Interviewer: The target is a periplasmic heavy metal sensor from Thermus: MGKKIAAVTGFLLFLGLVLAQGQTQGSLDPAVRERLRAYQPVFELSSTVRLLLEMDGQRGLSFTKAQAQRLLSLLKRLRTLPDLKPKEAEKILVEIEDKILTPAQLKWLDTRRLELQRERQNRQGPPPGQGPRQGGQGPGGRAFQALLQGEPFNPFRQGRGAEDLEALIARLERR

The starting minibinder is: MNQIDKSFKDLKEFIDLFYDKGKEVSNQDLKDPLDSILDFLFDYVKKTKSPSDFALAESWKKRGYRILDRHIRRN

Designer: Every structure and effect on binding here is computed, not measured.

Interviewer: Binder Tyr19 lies against target Leu106, Lys107 and Asp110, hydrogen-bonding to the aspartate. How does Tyr19Ala stack up against the starting sequence?

Designer: Far behind in predicted binding. Alanine makes no steady contact, the binder shifts, and its Asp20 loses a salt bridge to target Lys107. The large side chain probably helps seat the first helix.

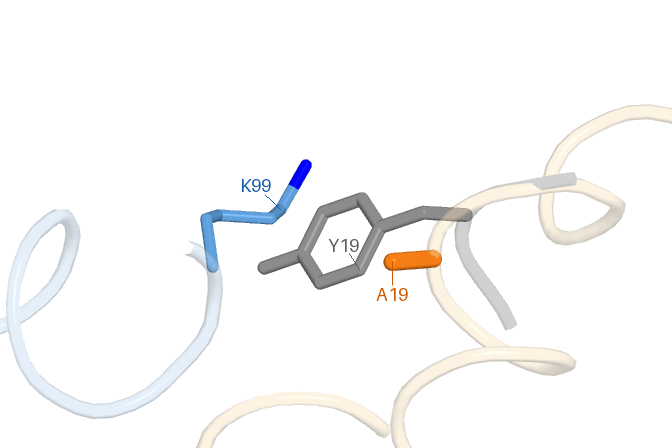
Tyr19Ala with target Lys99, showing the old side chain in gray, the new in orange and target residues in blue. Only one of the repeated predictions is pictured each time, with dashes for its possible hydrogen bonds; some don't hold up in repeat predictions, and the text doesn't count them.

Interviewer: Binder Asp5 pairs with target Arg118, while Lys12 grazes target Thr111, Leu114 and Glu115. Does Asp5Gln/Lys12Met help or hurt?

Designer: Neither, in the prediction. The salt bridge goes and methionine settles against target Thr111, changes that may be minor or may cancel.

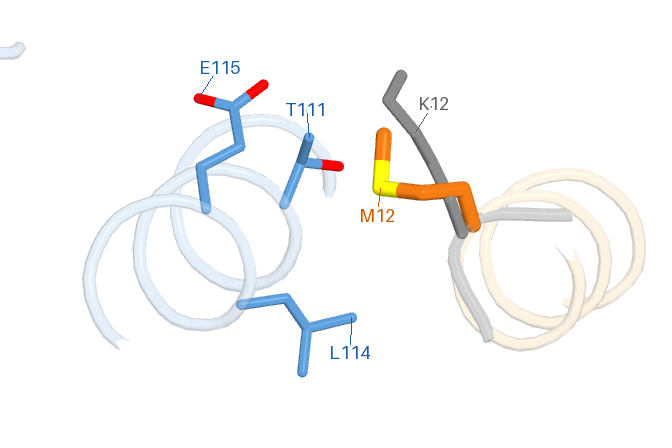
Lys12Met with target Thr111, Leu114 and Glu115.

Interviewer: Binder Leu11 touches target Leu114, and Leu56, on the binder's third helix, meets target Gln117 and Gln121. Does Leu11Ile/Leu56Gln reduce binding?

Designer: Yes, predicted binding falls. Isoleucine keeps its contact and glutamine hydrogen-bonds to Gln117, but binder positions 53 and 56 both lose Gln121. That may be the cost, though neither mutation is tested alone.

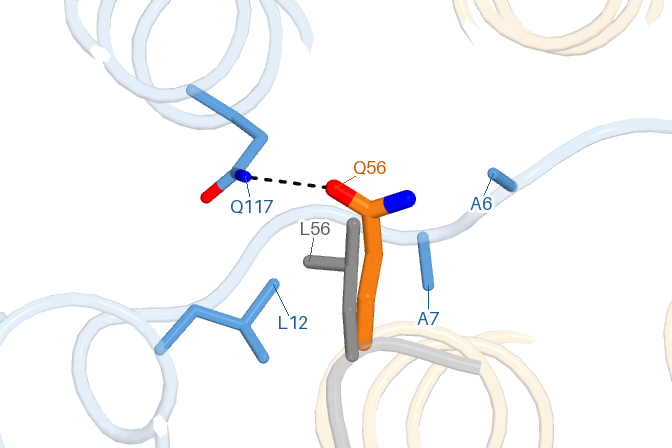
Leu56Gln with target Ala6, Ala7, Leu12 and Gln117.

Interviewer: Binder Ile15 rests on target Asp110 and Leu114. Would Ile15Lys make the binder better?

Designer: Probably not; it looks far worse, and the prediction cannot place it reliably. Lysine could pair with aspartate in principle, but this spot seems to need nonpolar packing.

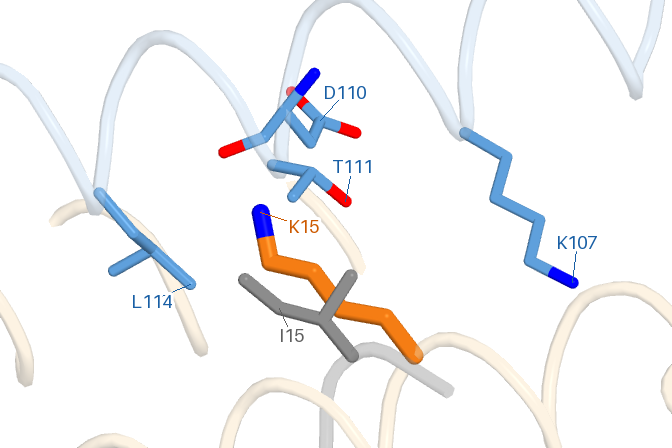
Ile15Lys with target Lys107, Asp110, Thr111 and Leu114.

Interviewer: Binder Phe8 contacts target Leu114, Glu115 and Arg118, while Phe54 brushes target Gln23. Does Phe8Lys/Phe54Ala bring stronger binding?

Designer: Yes, stronger binding is predicted, and this becomes the parent sequence. Lysine retains Leu114 and Arg118, alanine has no steady partner, and binder Ser52 gains a hydrogen bond to target Gln121. Lysine may suit those charged surroundings better than a ring, but either mutation could be responsible.

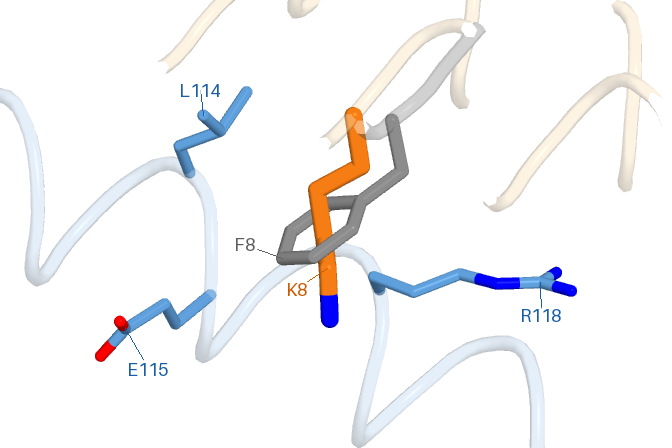
Phe8Lys with target Leu114, Glu115 and Arg118.

Interviewer: In this parent sequence, Arg66 forms salt bridges with target Glu44 and Glu90. Is binding lost with Arg66Lys?

Designer: No, it's predicted to hold. Lysine keeps the Glu44 bridge, so a positive charge may suffice. As with any tie, the parent sequence stays.

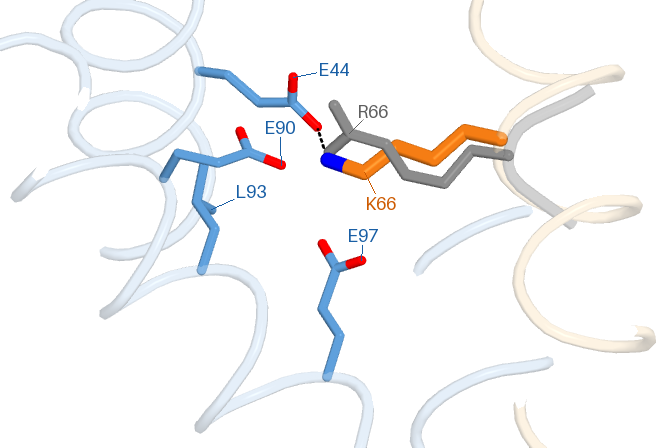
Arg66Lys with target Glu44, Glu90, Leu93 and Glu97.

Interviewer: Binder Tyr19 now touches target Pro103 alongside its earlier partners. How does Tyr19Thr compare with the parent sequence?

Designer: Far behind, by prediction, with no dependable placement on the target. Like alanine, threonine is probably too short to span this patch.

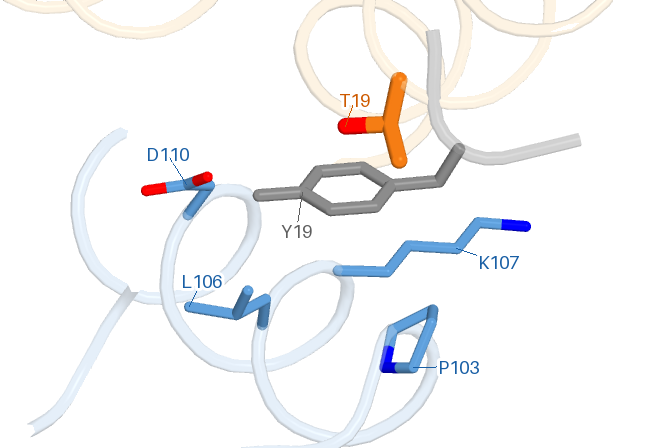
Tyr19Thr with target Pro103, Leu106, Lys107 and Asp110.

Interviewer: Binder Lys12 leans on target Leu114 and forms a salt bridge with target Glu115. Does Lys12Phe help or hurt?

Designer: Neither, as modelled. The ring covers target Thr111, Leu114 and Glu115, so added packing may offset the lost charge pair.

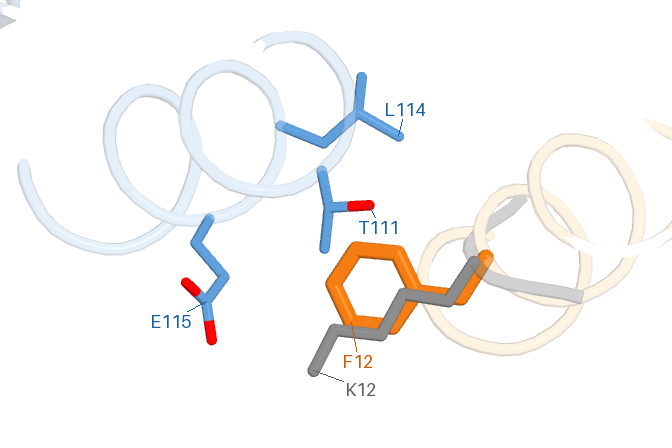
Lys12Phe with target Thr111, Leu114 and Glu115.

Interviewer: Binder Trp60 sits against target Leu114 and Arg118 and hydrogen-bonds to target Gln117. Does Trp60Ser reduce binding?

Designer: Yes, predicted binding drops sharply, and no reliable bound arrangement emerges. Serine presumably cannot replace the broad surface of the indole ring.

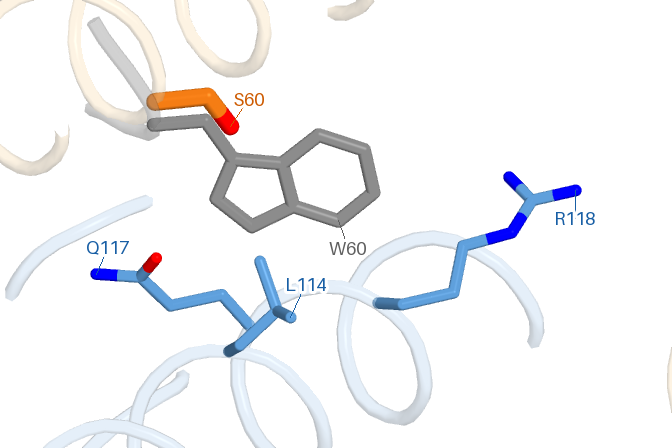
Trp60Ser with target Leu114, Gln117 and Arg118.

Interviewer: Binder Arg63 makes salt bridges with target Glu44, Glu97 and Asp110, and presses against target Arg113. Would Arg63Leu improve the binder?

Designer: Probably, yes. Predicted binding improves, making this candidate the parent sequence. Leucine fits against target Asp110, Arg113 and Leu114. Nonpolar packing and relief from repulsion between the arginines likely outweigh the lost bridges.

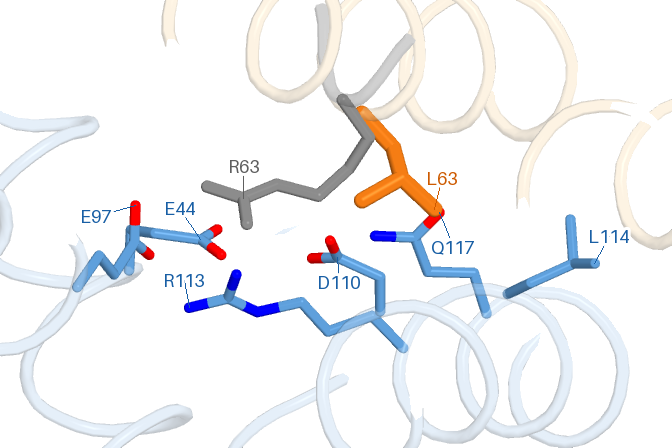
Arg63Leu with target Glu44, Glu97, Asp110, Arg113 and Leu114.

Interviewer: Binder Asp16 pairs with target Lys107. Does Asp16Tyr strengthen binding?

Designer: No; computed binding matches the parent sequence. Tyrosine lies against the same lysine, apparently a fair exchange for the salt bridge.

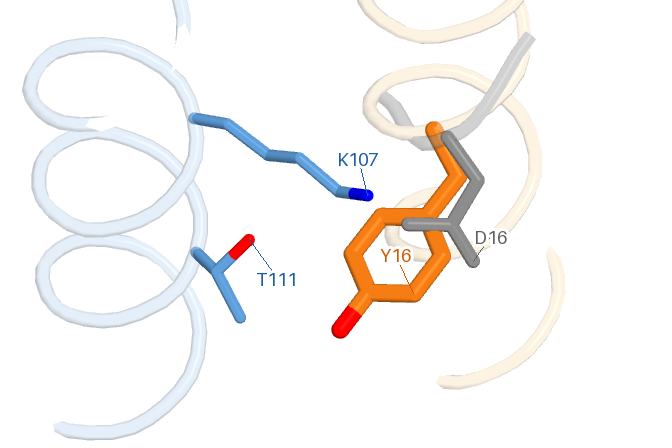
Asp16Tyr with target Lys107 and Thr111.

Interviewer: Binder Lys8 touches target Leu114 and Arg118. Is binding lost with Lys8Arg?

Designer: No, it's expected to be preserved. Arginine keeps only Leu114, suggesting that this position's contact with Arg118 matters little.

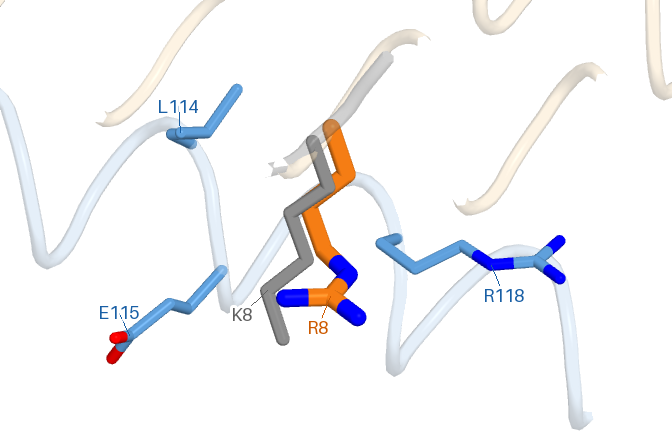
Lys8Arg with target Leu114, Glu115 and Arg118.

Interviewer: Binder Arg70 bridges to target Glu97 and Asp110 and touches target Leu106. Where does Arg70Ala stand against the parent sequence?

Designer: Roughly level in the prediction, although alanine has no lasting contact. The mutation removes a positive charge near target Arg113, and binder Arg74 gains a bridge to target Asp98, both of which may compensate.

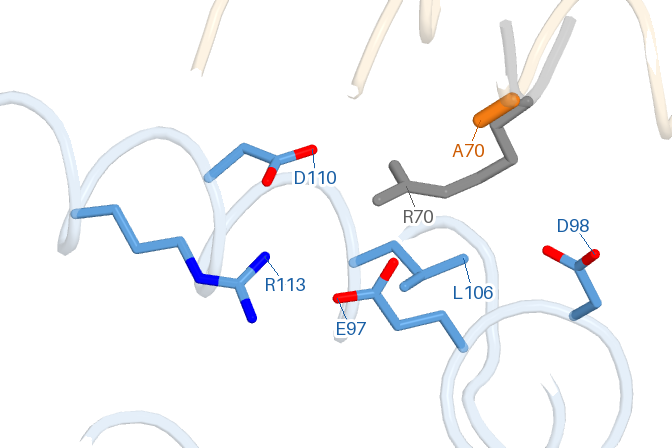
Arg70Ala with target Glu97, Asp98, Leu106, Asp110 and Arg113.

Interviewer: Binder Arg66 now pairs with target Glu90 and Glu97 and rests on target Leu93. Does Arg66Lys help or hurt in this setting?

Designer: Neither is predicted. Lysine bridges to target Glu44 and Glu97, so this acidic patch seems to offer interchangeable partners.

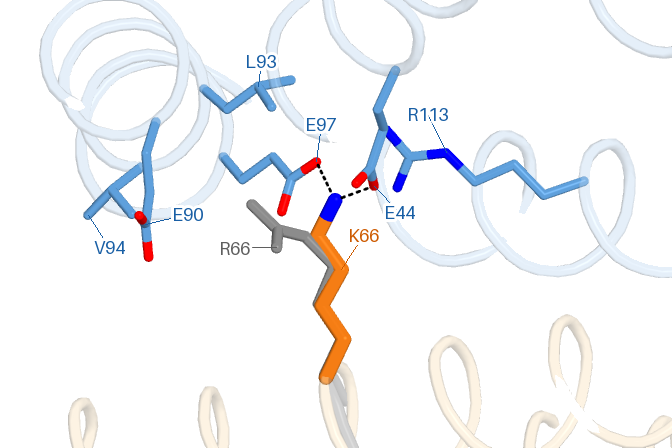
Arg66Lys with target Glu44, Glu90, Leu93, Glu97 and Arg113.

Interviewer: Binder Tyr19 still contacts target Leu106, Lys107 and Asp110. Does Tyr19Arg reduce binding?

Designer: No, modelled binding holds. Arginine lies against Lys107 despite their like charges, and binder Ile15 gains contact with that lysine while binder Asp20 loses it. A long side chain may supply packing that alanine and threonine could not in earlier parent sequences.

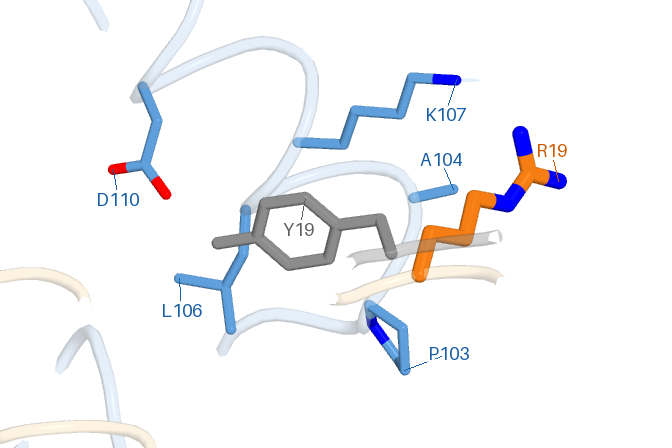
Tyr19Arg with target Pro103, Leu106, Lys107 and Asp110.

Interviewer: That same tyrosine hydrogen-bonds to target Asp110, while binder Ala54 has no steady partner. Would Tyr19Phe/Ala54Leu make a better binder?

Designer: Probably not; predicted binding looks unchanged. Phenylalanine covers target Pro103, Leu106 and Lys107, and leucine reaches target Ala20. Taken with the arginine candidate, this suggests bulk matters more at position 19 than the hydrogen bond.

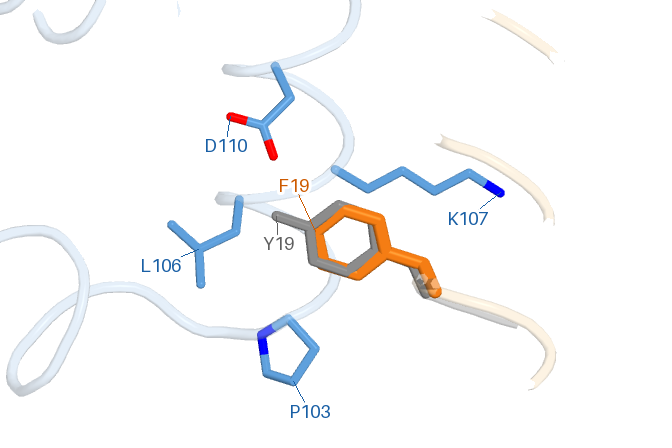
Tyr19Phe with target Pro103, Leu106, Lys107 and Asp110.

Interviewer: Binder Ile15 meets target Asp110 and Leu114, and binder Leu56 meets target Gln117, Arg118 and Gln121. Does Ile15Val/Leu56Tyr give stronger binding?

Designer: No, predicted binding weakens greatly. Valine only skims the target, tyrosine keeps just Gln117, and binder Ser52 and Asp53 lose their hydrogen bonds to Gln121. Valine may be too small or tyrosine too bulky; this candidate cannot separate the two.

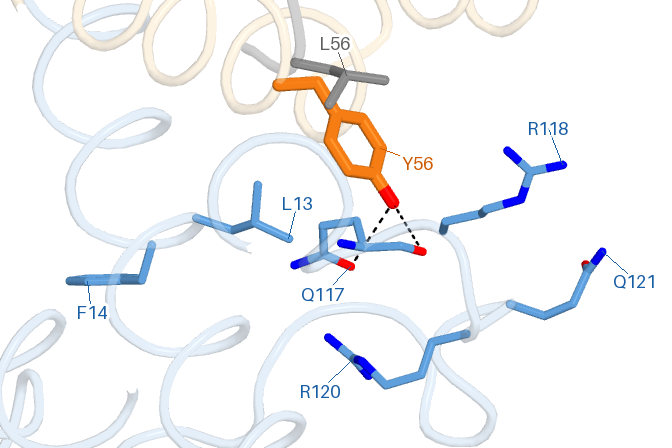
Leu56Tyr with target Gln117, Arg118, Arg120 and Gln121.

Interviewer: Binder Leu63 contacts target Asp110, Arg113 and Leu114, while binder Arg66 pairs with target Glu90 and Glu97. Is binding lost with Leu63Arg/Arg66Tyr?

Designer: Yes, computed binding declines. Arginine again sits beside the like-charged Arg113, and tyrosine trades the salt bridges for packing and a hydrogen bond with Glu97. That fits the earlier preference for leucine at 63, though tyrosine may contribute.

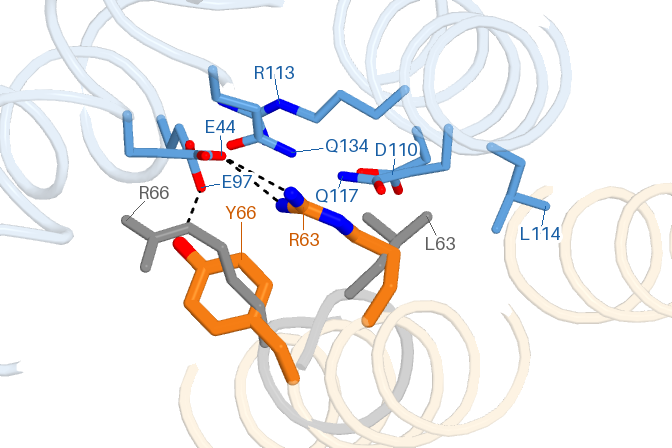
Leu63Arg/Arg66Tyr with target Glu44, Glu97, Asp110, Arg113 and Leu114.

Interviewer: Which candidate is best overall?

Designer: The one carrying Phe8Lys/Phe54Ala/Arg63Leu, predicted to bind far better than the start, with a confidently modelled interface: MNQIDKSKKDLKEFIDLFYDKGKEVSNQDLKDPLDSILDFLFDYVKKTKSPSDAALAESWKKLGYRILDRHIRRN

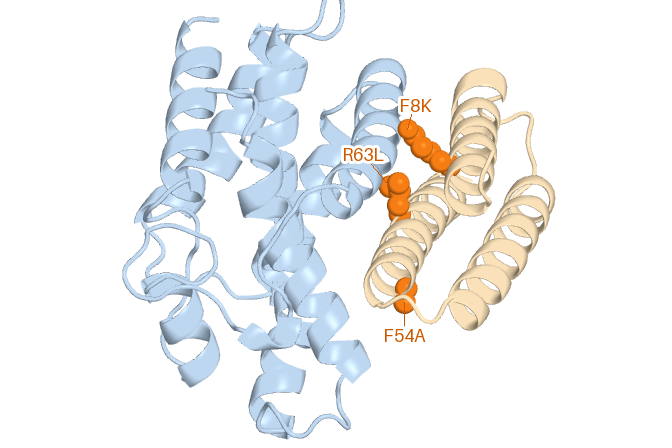
The final complex, with the target pale blue, the binder pale orange and side chains that differ from the start as orange spheres.

Interviewer: What does this target want from a binder?

Designer: The predictions favor two binder helices packed along the target's helix from Leu106 to Gln121. On the first, they favor nonpolar Ile15 and a large side chain at 19, aromatic or arginine. On the third, they favor the broad ring of Trp60, leucine at 63 beside target Arg113, and probably Leu56, with binder Ser52 and Asp53 hydrogen-bonding to target Gln121.

Salt bridges look more negotiable: binder positions 5, 12, 16 and 70 can give theirs up in separate candidates, and 8 and 66 accept lysine or arginine. The predictions argue against small residues at 19 or 60, positive charge at 15 or 63, and the paired mutations that replace Leu56 with glutamine or tyrosine.